Engineer: The target is an Asp23/Gls24 family envelope stress response protein from Lactobacillales.

Target sequence: MADKIEAYKHNQVQATGAIEIAPQVIENIAAATALQSKGVRAIKRANKTIQDVFQRDAGVILYQNDRNEMVLDMSVELYFGTAVIAVAQNIQSQVIDQVKYMTDITIDVVNVHVTNLYMEKASK

Starting minibinder: SITYEEAKEVYQSLEKEYEEYLKENPEIKEKDIFELKIYRDDGKLYLMELRQVASGNSITLKLPVIEN

The two are predicted to dock like this:
Amino acid sequence: MADKIEAYKHNQVQATGAIEIAPQVIENIAAATALQSKGVRAIKRANKTIQDVFQRDAGVILYQNDRNEMVLDMSVELYFGTAVIAVAQNIQSQVIDQVKYMTDITIDVVNVHVTNLYMEKASK
Amino acid sequence: SITYEEAKEVYQSLEKEYEEYLKENPEIKEKDIFELKIYRDDGKLYLMELRQVASGNSITLKLPVIEN
């Protein structure tokens, strides 16, 4: 579980800008990748207070920020006792790699929001 | 959600993990932002929040805490 942080930027989006890839495809790849990562229990739907959500999975949101960076905001549940920082960093690394591999799109930022630590029913 | 005793275990685990991370990555120590915020209502802990930012990416943890 190496803590590898890669700085990557510039112009990767424009290589795929002429090809229509639905954001939901990228979001689904990211969710599937995170769910396969060790320590991840679930992708949690984001807290929606007013919106009827017709999205397939509200736990992953793709957007561009003010610097035109491609951002994935991911909400995950991890198992209690998991090394939170290491697992979250692994999710970031794996998601960037998998999205690039499958779609040729470069994700510049992956934010991991750990929304719960799941307790197994051992002592409760 | 988690109990107070579980929140204390998480807090200690996060501090230890972060210290190990900084030892392995000394060049980024002053660039990483680590914030652990404890929210209390009437003296009772009800929320624990961790935020870490490195190189544009972020990790956040937000855990509601309930009484035992």

All structures and changes in binding here are computed predictions, unconfirmed by measurement.

The first mutation is E9K, in binder helix 1, where E9 only grazes target F80. Is this mutant predicted to bind less well than the start?

Analyst: No, comparable binding is predicted, so the start remains the incumbent. K9 makes no lasting target contact, suggesting that this charge matters little.

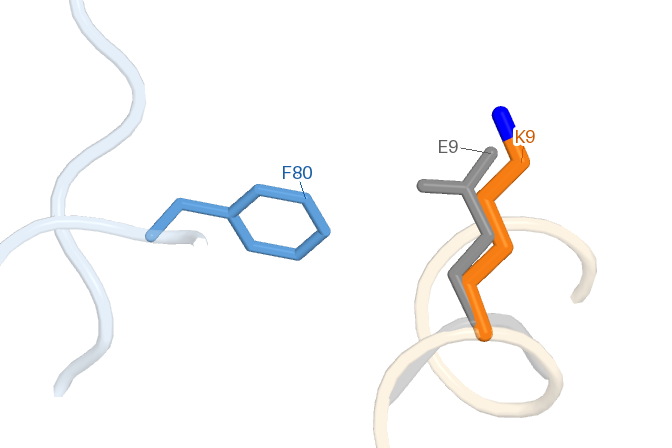
E9K beside target F80, with the old side chain gray, the new one orange and the target blue. Here and below, any dashes link polar atoms that lie close in one sampled model; the text follows the consensus of the predictions, so the two can differ.

Engineer: Binder E6, on the same helix, rests against target F80 and M119. Would you expect E6L to destabilise the complex?

Analyst: No, predicted stability stays about the same, and E6 stays. Leucine keeps only the M119 contact, so touching F80 from here seems dispensable.

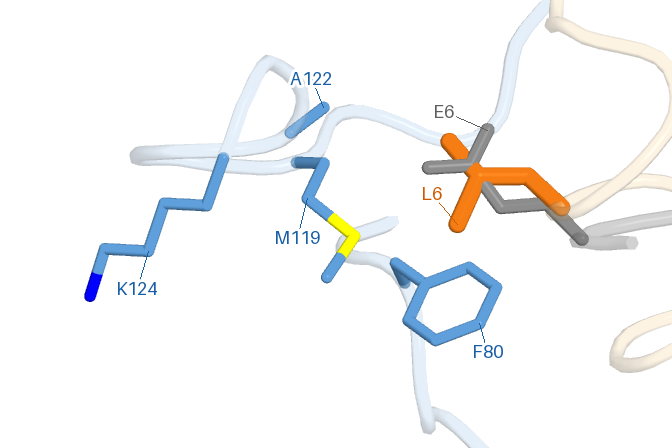
E6L with target F80, M119, A122 and K124.

Engineer: Binder E49, in strand 2, has no steady target contact. Is E49F neutral for binding?

Analyst: No, it's predicted to be highly beneficial, and this mutant becomes the incumbent. F49 packs against target I85, probably covering that hydrophobic side chain as a charged glutamate cannot. Binder L14 also gains I85 and binder E9 settles against target F80, although binder K62 loses its backbone hydrogen bond with target V114.

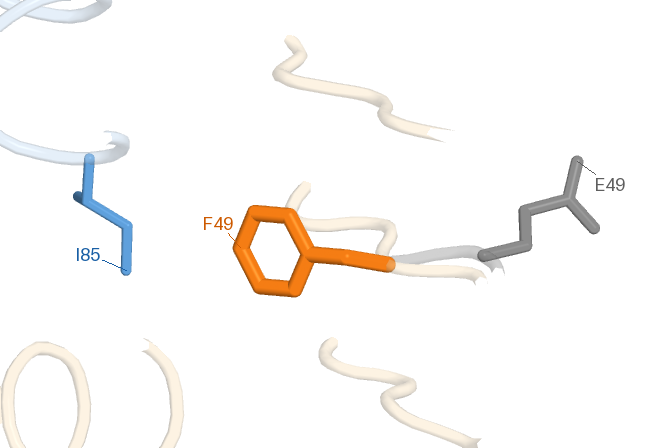
E49F near target I85, with the old binder laid onto the new pose.

Engineer: Next come V10A, F49G and N57A together. Binder V10 touches target F80 and L117, and F49 covers target I85. Binder N57, in strand 3, meets target Q92 and hydrogen-bonds to the backbone of V110. Is this predicted to be a stronger binder than the incumbent, or a weaker one?

Analyst: A far weaker one, as modelled, so the incumbent holds. No reliable pose emerges from which to read contacts. Trimming three interface side chains plausibly removes too much, but their effects can't be separated.

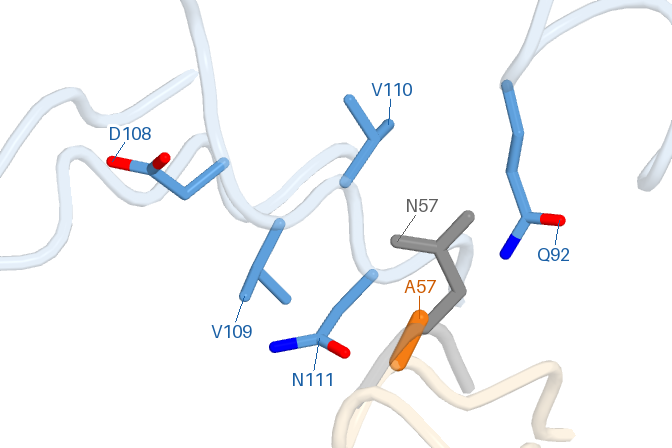
N57A with target Q92, D108, V109, V110 and N111.

Engineer: E6Q revisits the binder glutamate lying against target F80 and M119. Is weaker binding expected?

Analyst: No, similar binding is expected, and the incumbent is unchanged. Glutamine keeps both contacts, so the negative charge appears unnecessary.

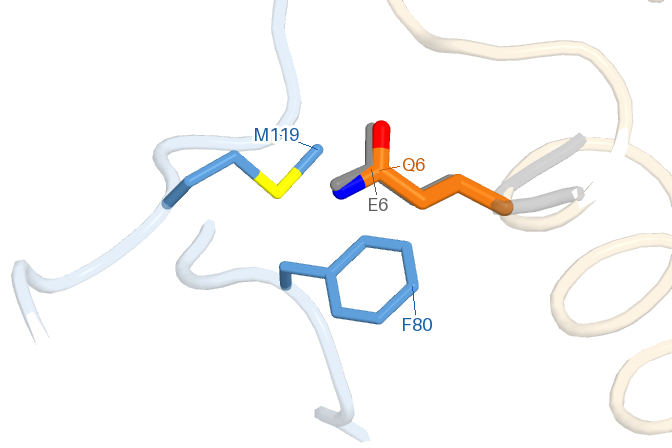
E6Q with target F80 and M119.

Engineer: Now V10W, L14M and F49M. On the target, binder V10 touches F80 and L117, binder L14 touches V84 and I85, and binder F49 touches I85. Would you expect a destabilised complex?

Analyst: Yes, it is predicted to be destabilised, and the mutant is dropped. W10 adds target Y79, G81 and V84, and binder R51 hydrogen-bonds to target Q89. But M14 keeps only V84, M49 merely brushes V84 and I85, and binder E6 loses F80. Poorer coverage of I85 may outweigh the gains, though no mutation is isolated.

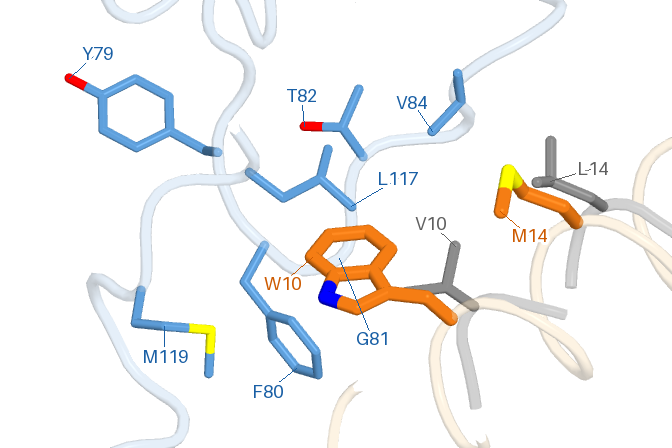
V10W and L14M with target residues including Y79, F80, V84 and L117.

Engineer: Consider F49Y, L61V and L63F. Binder F49 covers target I85; in strand 3, L61 touches target V114 and L117, and L63 touches target N116 and L117. Is the combination neutral?

Analyst: No, it's predicted to be very detrimental and isn't kept. Y49 retains I85, V61 keeps only V114, and F63 meets target T115 and L117. Binder K62 regains its backbone bond to V114, while binder E9 loses target F80. The resized side chains may fit the target's strand poorly, but the tyrosine could also contribute.

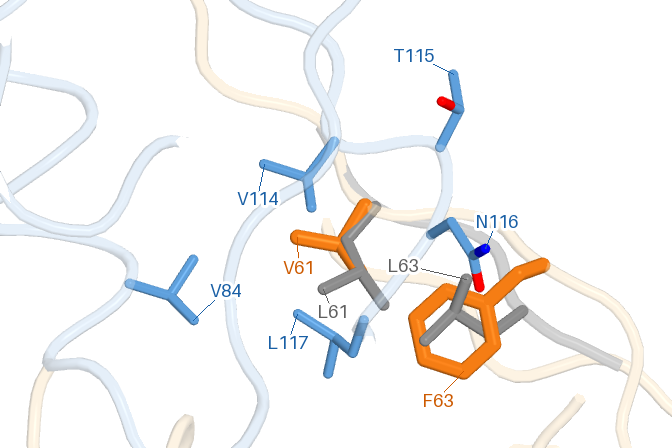
L63F and L61V with target V84, V114, T115, N116 and L117.

Engineer: Binder I28, in helix 2, makes no consistent target contact. Is I28A expected to give a stronger binder or a weaker one?

Analyst: A stronger one is predicted, and it becomes the incumbent. A28 has no steady contact either, but binder R51 now packs against and hydrogen-bonds to target Q89. The effect may be indirect; contacts at position 28 don't explain it.

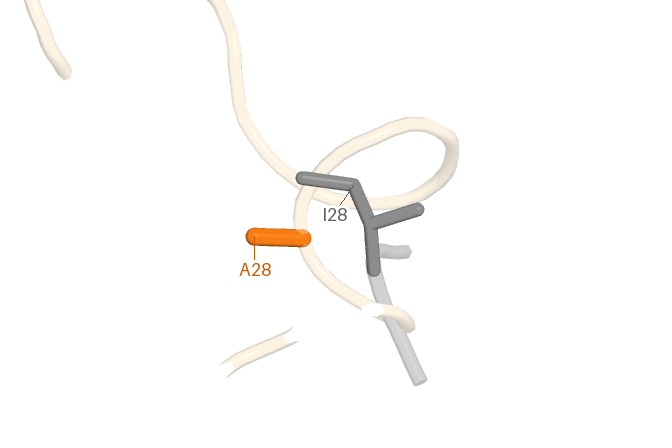
I28A, with no target residue close enough to draw.

Engineer: Binder I59, in strand 3, sits against I85 and A88 of the target's helix. Would the I59L mutant be expected to bind less well?

Analyst: Yes, weaker binding is predicted, so I59 stays. Leucine keeps both contacts and adds target V84 and V112. Binder N57 gains packing against target V110, while binder R51 loses target Q89. Despite leucine's wider reach, isoleucine's branching near the backbone probably suits this strand position better.

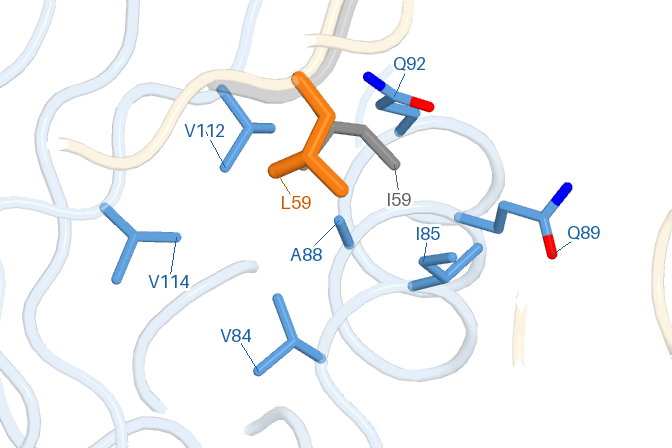
I59L with target residues including V84, I85, A88 and V112.

Engineer: Binder Q12, in helix 1, has no stable target contact. Would you expect Q12D to destabilise the complex?

Analyst: No, modelled stability stays about the same, and the incumbent stands. D12 doesn't engage the target either, which presumably explains the tolerance.

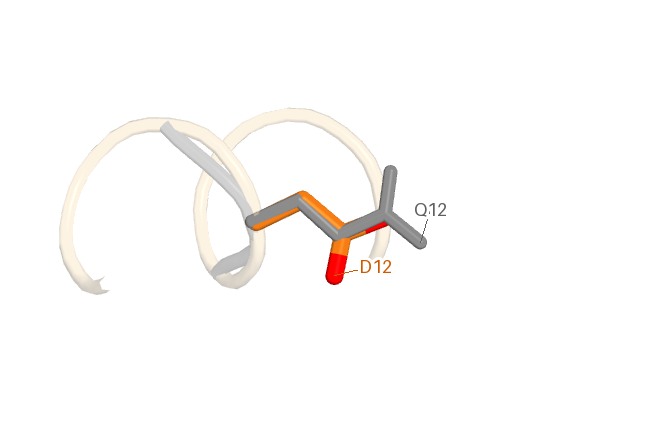
Q12D, with no target residue near enough to show.

Engineer: I59F replaces the binder isoleucine against target I85 and A88. Is that neutral?

Analyst: No, it's computed to be strongly detrimental, so I59 remains. The ring touches target V84, I85, A88, V112 and V114, and binder R51 loses target Q89. It may be too bulky to sit comfortably between the target's helix and strand.

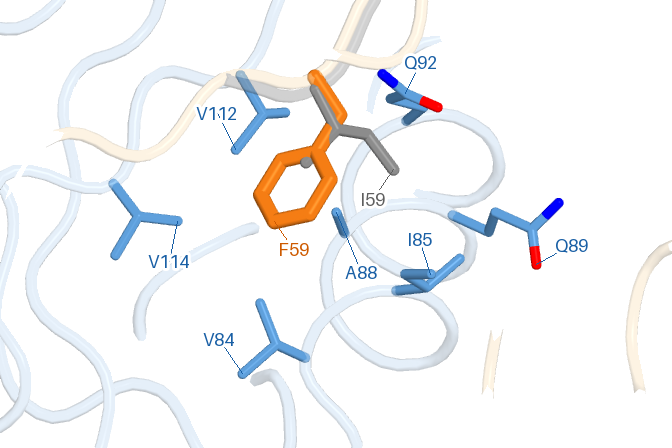
I59F with target residues including V84, I85, A88, V112 and V114.

Engineer: Take Y21N, F49I and I59Y. Binder Y21, in helix 1, leans on target Q89, F49 on target I85, and I59 on target I85 and A88. Is predicted binding stronger or weaker?

Analyst: Weaker, by prediction, and none is carried forward. N21 hydrogen-bonds to Q89, I49 and Y59 keep their predecessors' partners, and binder R51 loses Q89. Altered packing shapes may be responsible, but the contacts single out no cause.

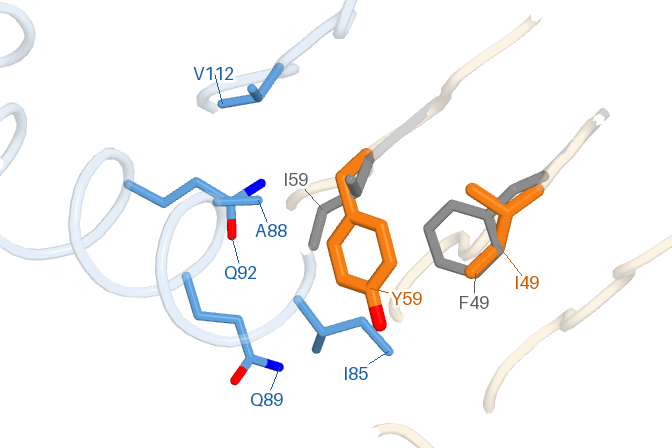
I59Y and F49I with target I85, A88, Q89, Q92 and V112.

Engineer: Now E6Q, Q12D and R51L. Binder E6 touches target F80 and M119, and binder Q12 has no steady partner. Binder R51, in strand 2, packs against and hydrogen-bonds to target Q89. Is weaker binding predicted?

Analyst: No, better binding is predicted, and all three enter the incumbent. Q6 keeps only F80, D12 stays unengaged, and L51 packs against target I85, which binder Y18 stops touching. E6Q and Q12D each look neutral alone, so R51L is the likeliest contributor. Hydrophobic cover for I85 may be worth more than the bond to Q89.

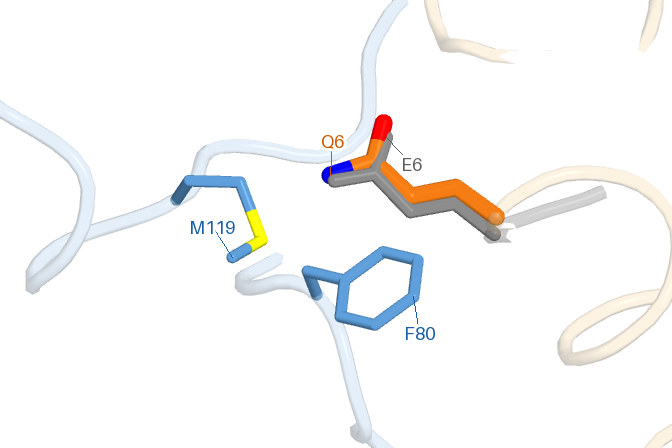
E6Q beside target F80 and M119.

Engineer: Next are V10L, G56L and I59Y. Binder V10 touches target F80 and L117, G56 in binder strand 3 skims target V109 and N111, and I59 meets target I85 and A88. Would you expect destabilisation?

Analyst: Yes, severe destabilisation is expected, so the incumbent stays. L10 keeps only L117, and L56 rests on V109. Y59 leaves I85, touching target A88, Q89 and V112 and hydrogen-bonding to Q92. Binder L14 loses I85, and binder S58 loses its backbone bond to Q92. Reduced packing around F80 and I85 is a plausible joint cause.

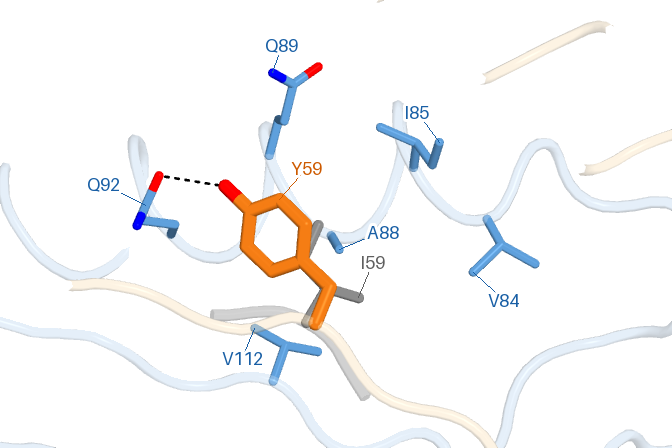
I59Y with target V84, I85, A88, Q89, Q92 and V112.

Engineer: What about L51F, N57G and L63I? Binder L51 touches target I85, N57 meets target Q92 and bonds to the V110 backbone, and L63 touches target N116 and L117. Is this mutant neutral?

Analyst: No, it's predicted to be detrimental and is set aside. F51 and I63 keep the same partners, whereas G57 only brushes target Q92, V109, V110 and N111. Losing asparagine's hydrogen bond and adding a flexible glycine may loosen the strand, though the other mutations could matter too.

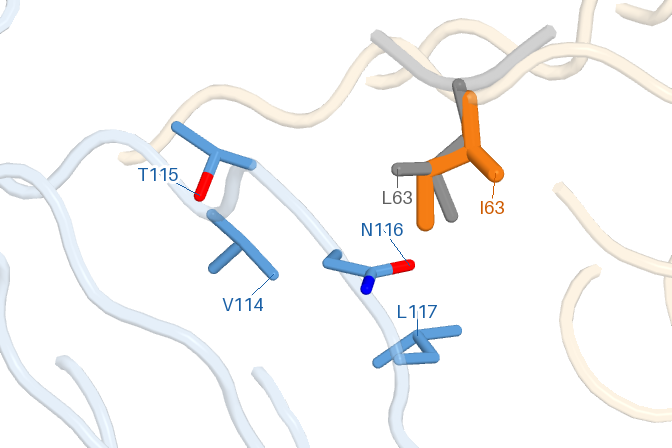
L63I with target V114, T115, N116 and L117.

Engineer: I59N puts a polar side chain where binder I59 meets target I85 and A88. Is it expected to be a stronger binder or a weaker one?

Analyst: A weaker one is predicted, so isoleucine is retained. N59 keeps A88 and hydrogen-bonds to target Q92 but loses I85, while binder F49 gains target V84. The polar bond apparently can't replace well-fitted hydrophobic packing.

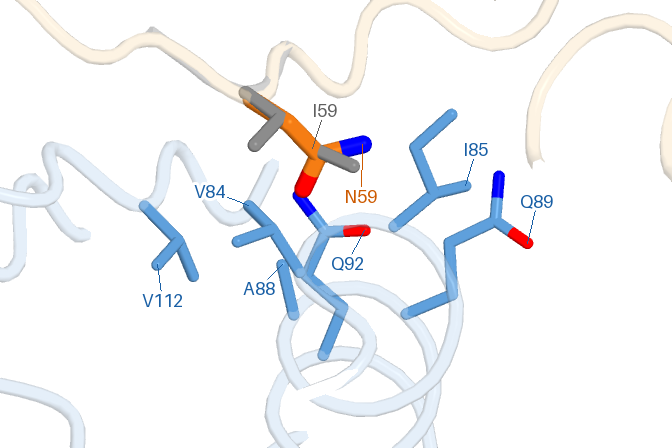
I59N with target residues including I85, A88 and Q92.

Engineer: Binder T60, in strand 3, pairs backbone to backbone with target V112 and V114 and hydrogen-bonds to H113. Would the T60Y mutant be expected to bind less well?

Analyst: No, comparable binding is expected, and T60 stays. Tyrosine preserves the backbone pairing and packs against H113 instead of bonding to it. The pairing probably matters more than the side chain.

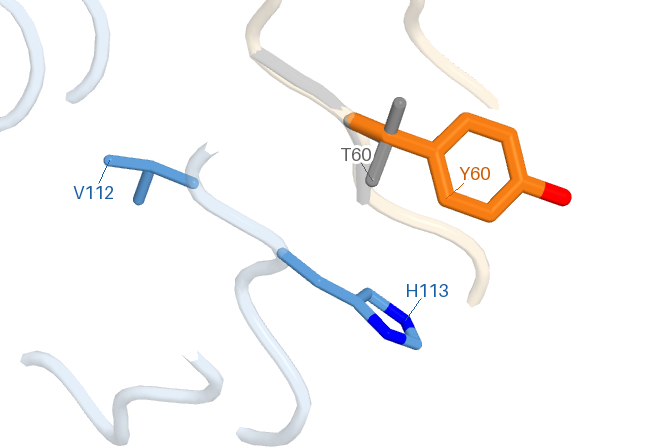
T60Y with target V112 and H113.

Engineer: Which design ranks best overall?

Analyst: The one carrying E6Q, Q12D, I28A, E49F and R51L. It is predicted to bind far better than the start, with a confidently modelled interface.

Its sequence: SITYEQAKEVYDSLEKEYEEYLKENPEAKEKDIFELKIYRDDGKLYLMFLLQVASGNSITLKLPVIEN

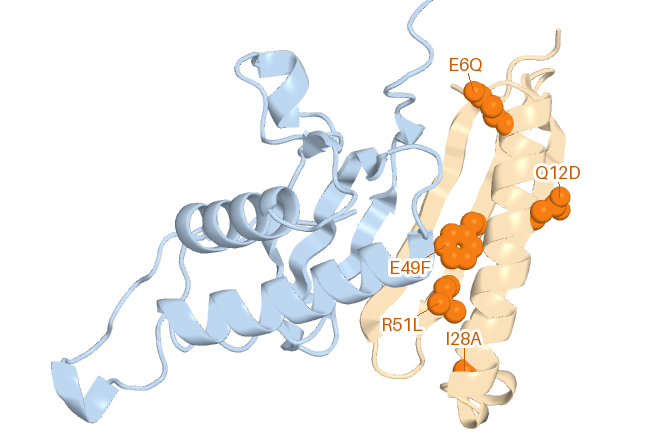
The whole final complex, target pale blue and binder pale orange, with side chains that differ from the start as orange spheres.

Engineer: What does this target want from a binder?

Analyst: The predictions favor hydrophobic cover around target I85, from binder L14, F49, L51 and I59, with phenylalanine at 49 the clearest gain. Binder E17, never varied, hydrogen-bonds to the backbone of target V84, I85 and A86.

They also favor a binder strand paired with target V112 and V114 through S58 and T60. Alongside, binder N57 bonds to target V110, and the aliphatic binder residues V10, L61 and L63 cover target F80, V114 and L117, though these four positions are varied only in combinations. Alanine is favored at binder position 28, for unclear reasons, while 6, 9, 12 and 60 tolerate the substitutions tried.

The predictions argue against trimming several interface side chains together, and against leucine, aromatics or asparagine at binder position 59, where isoleucine's shape appears to matter more than extra contacts.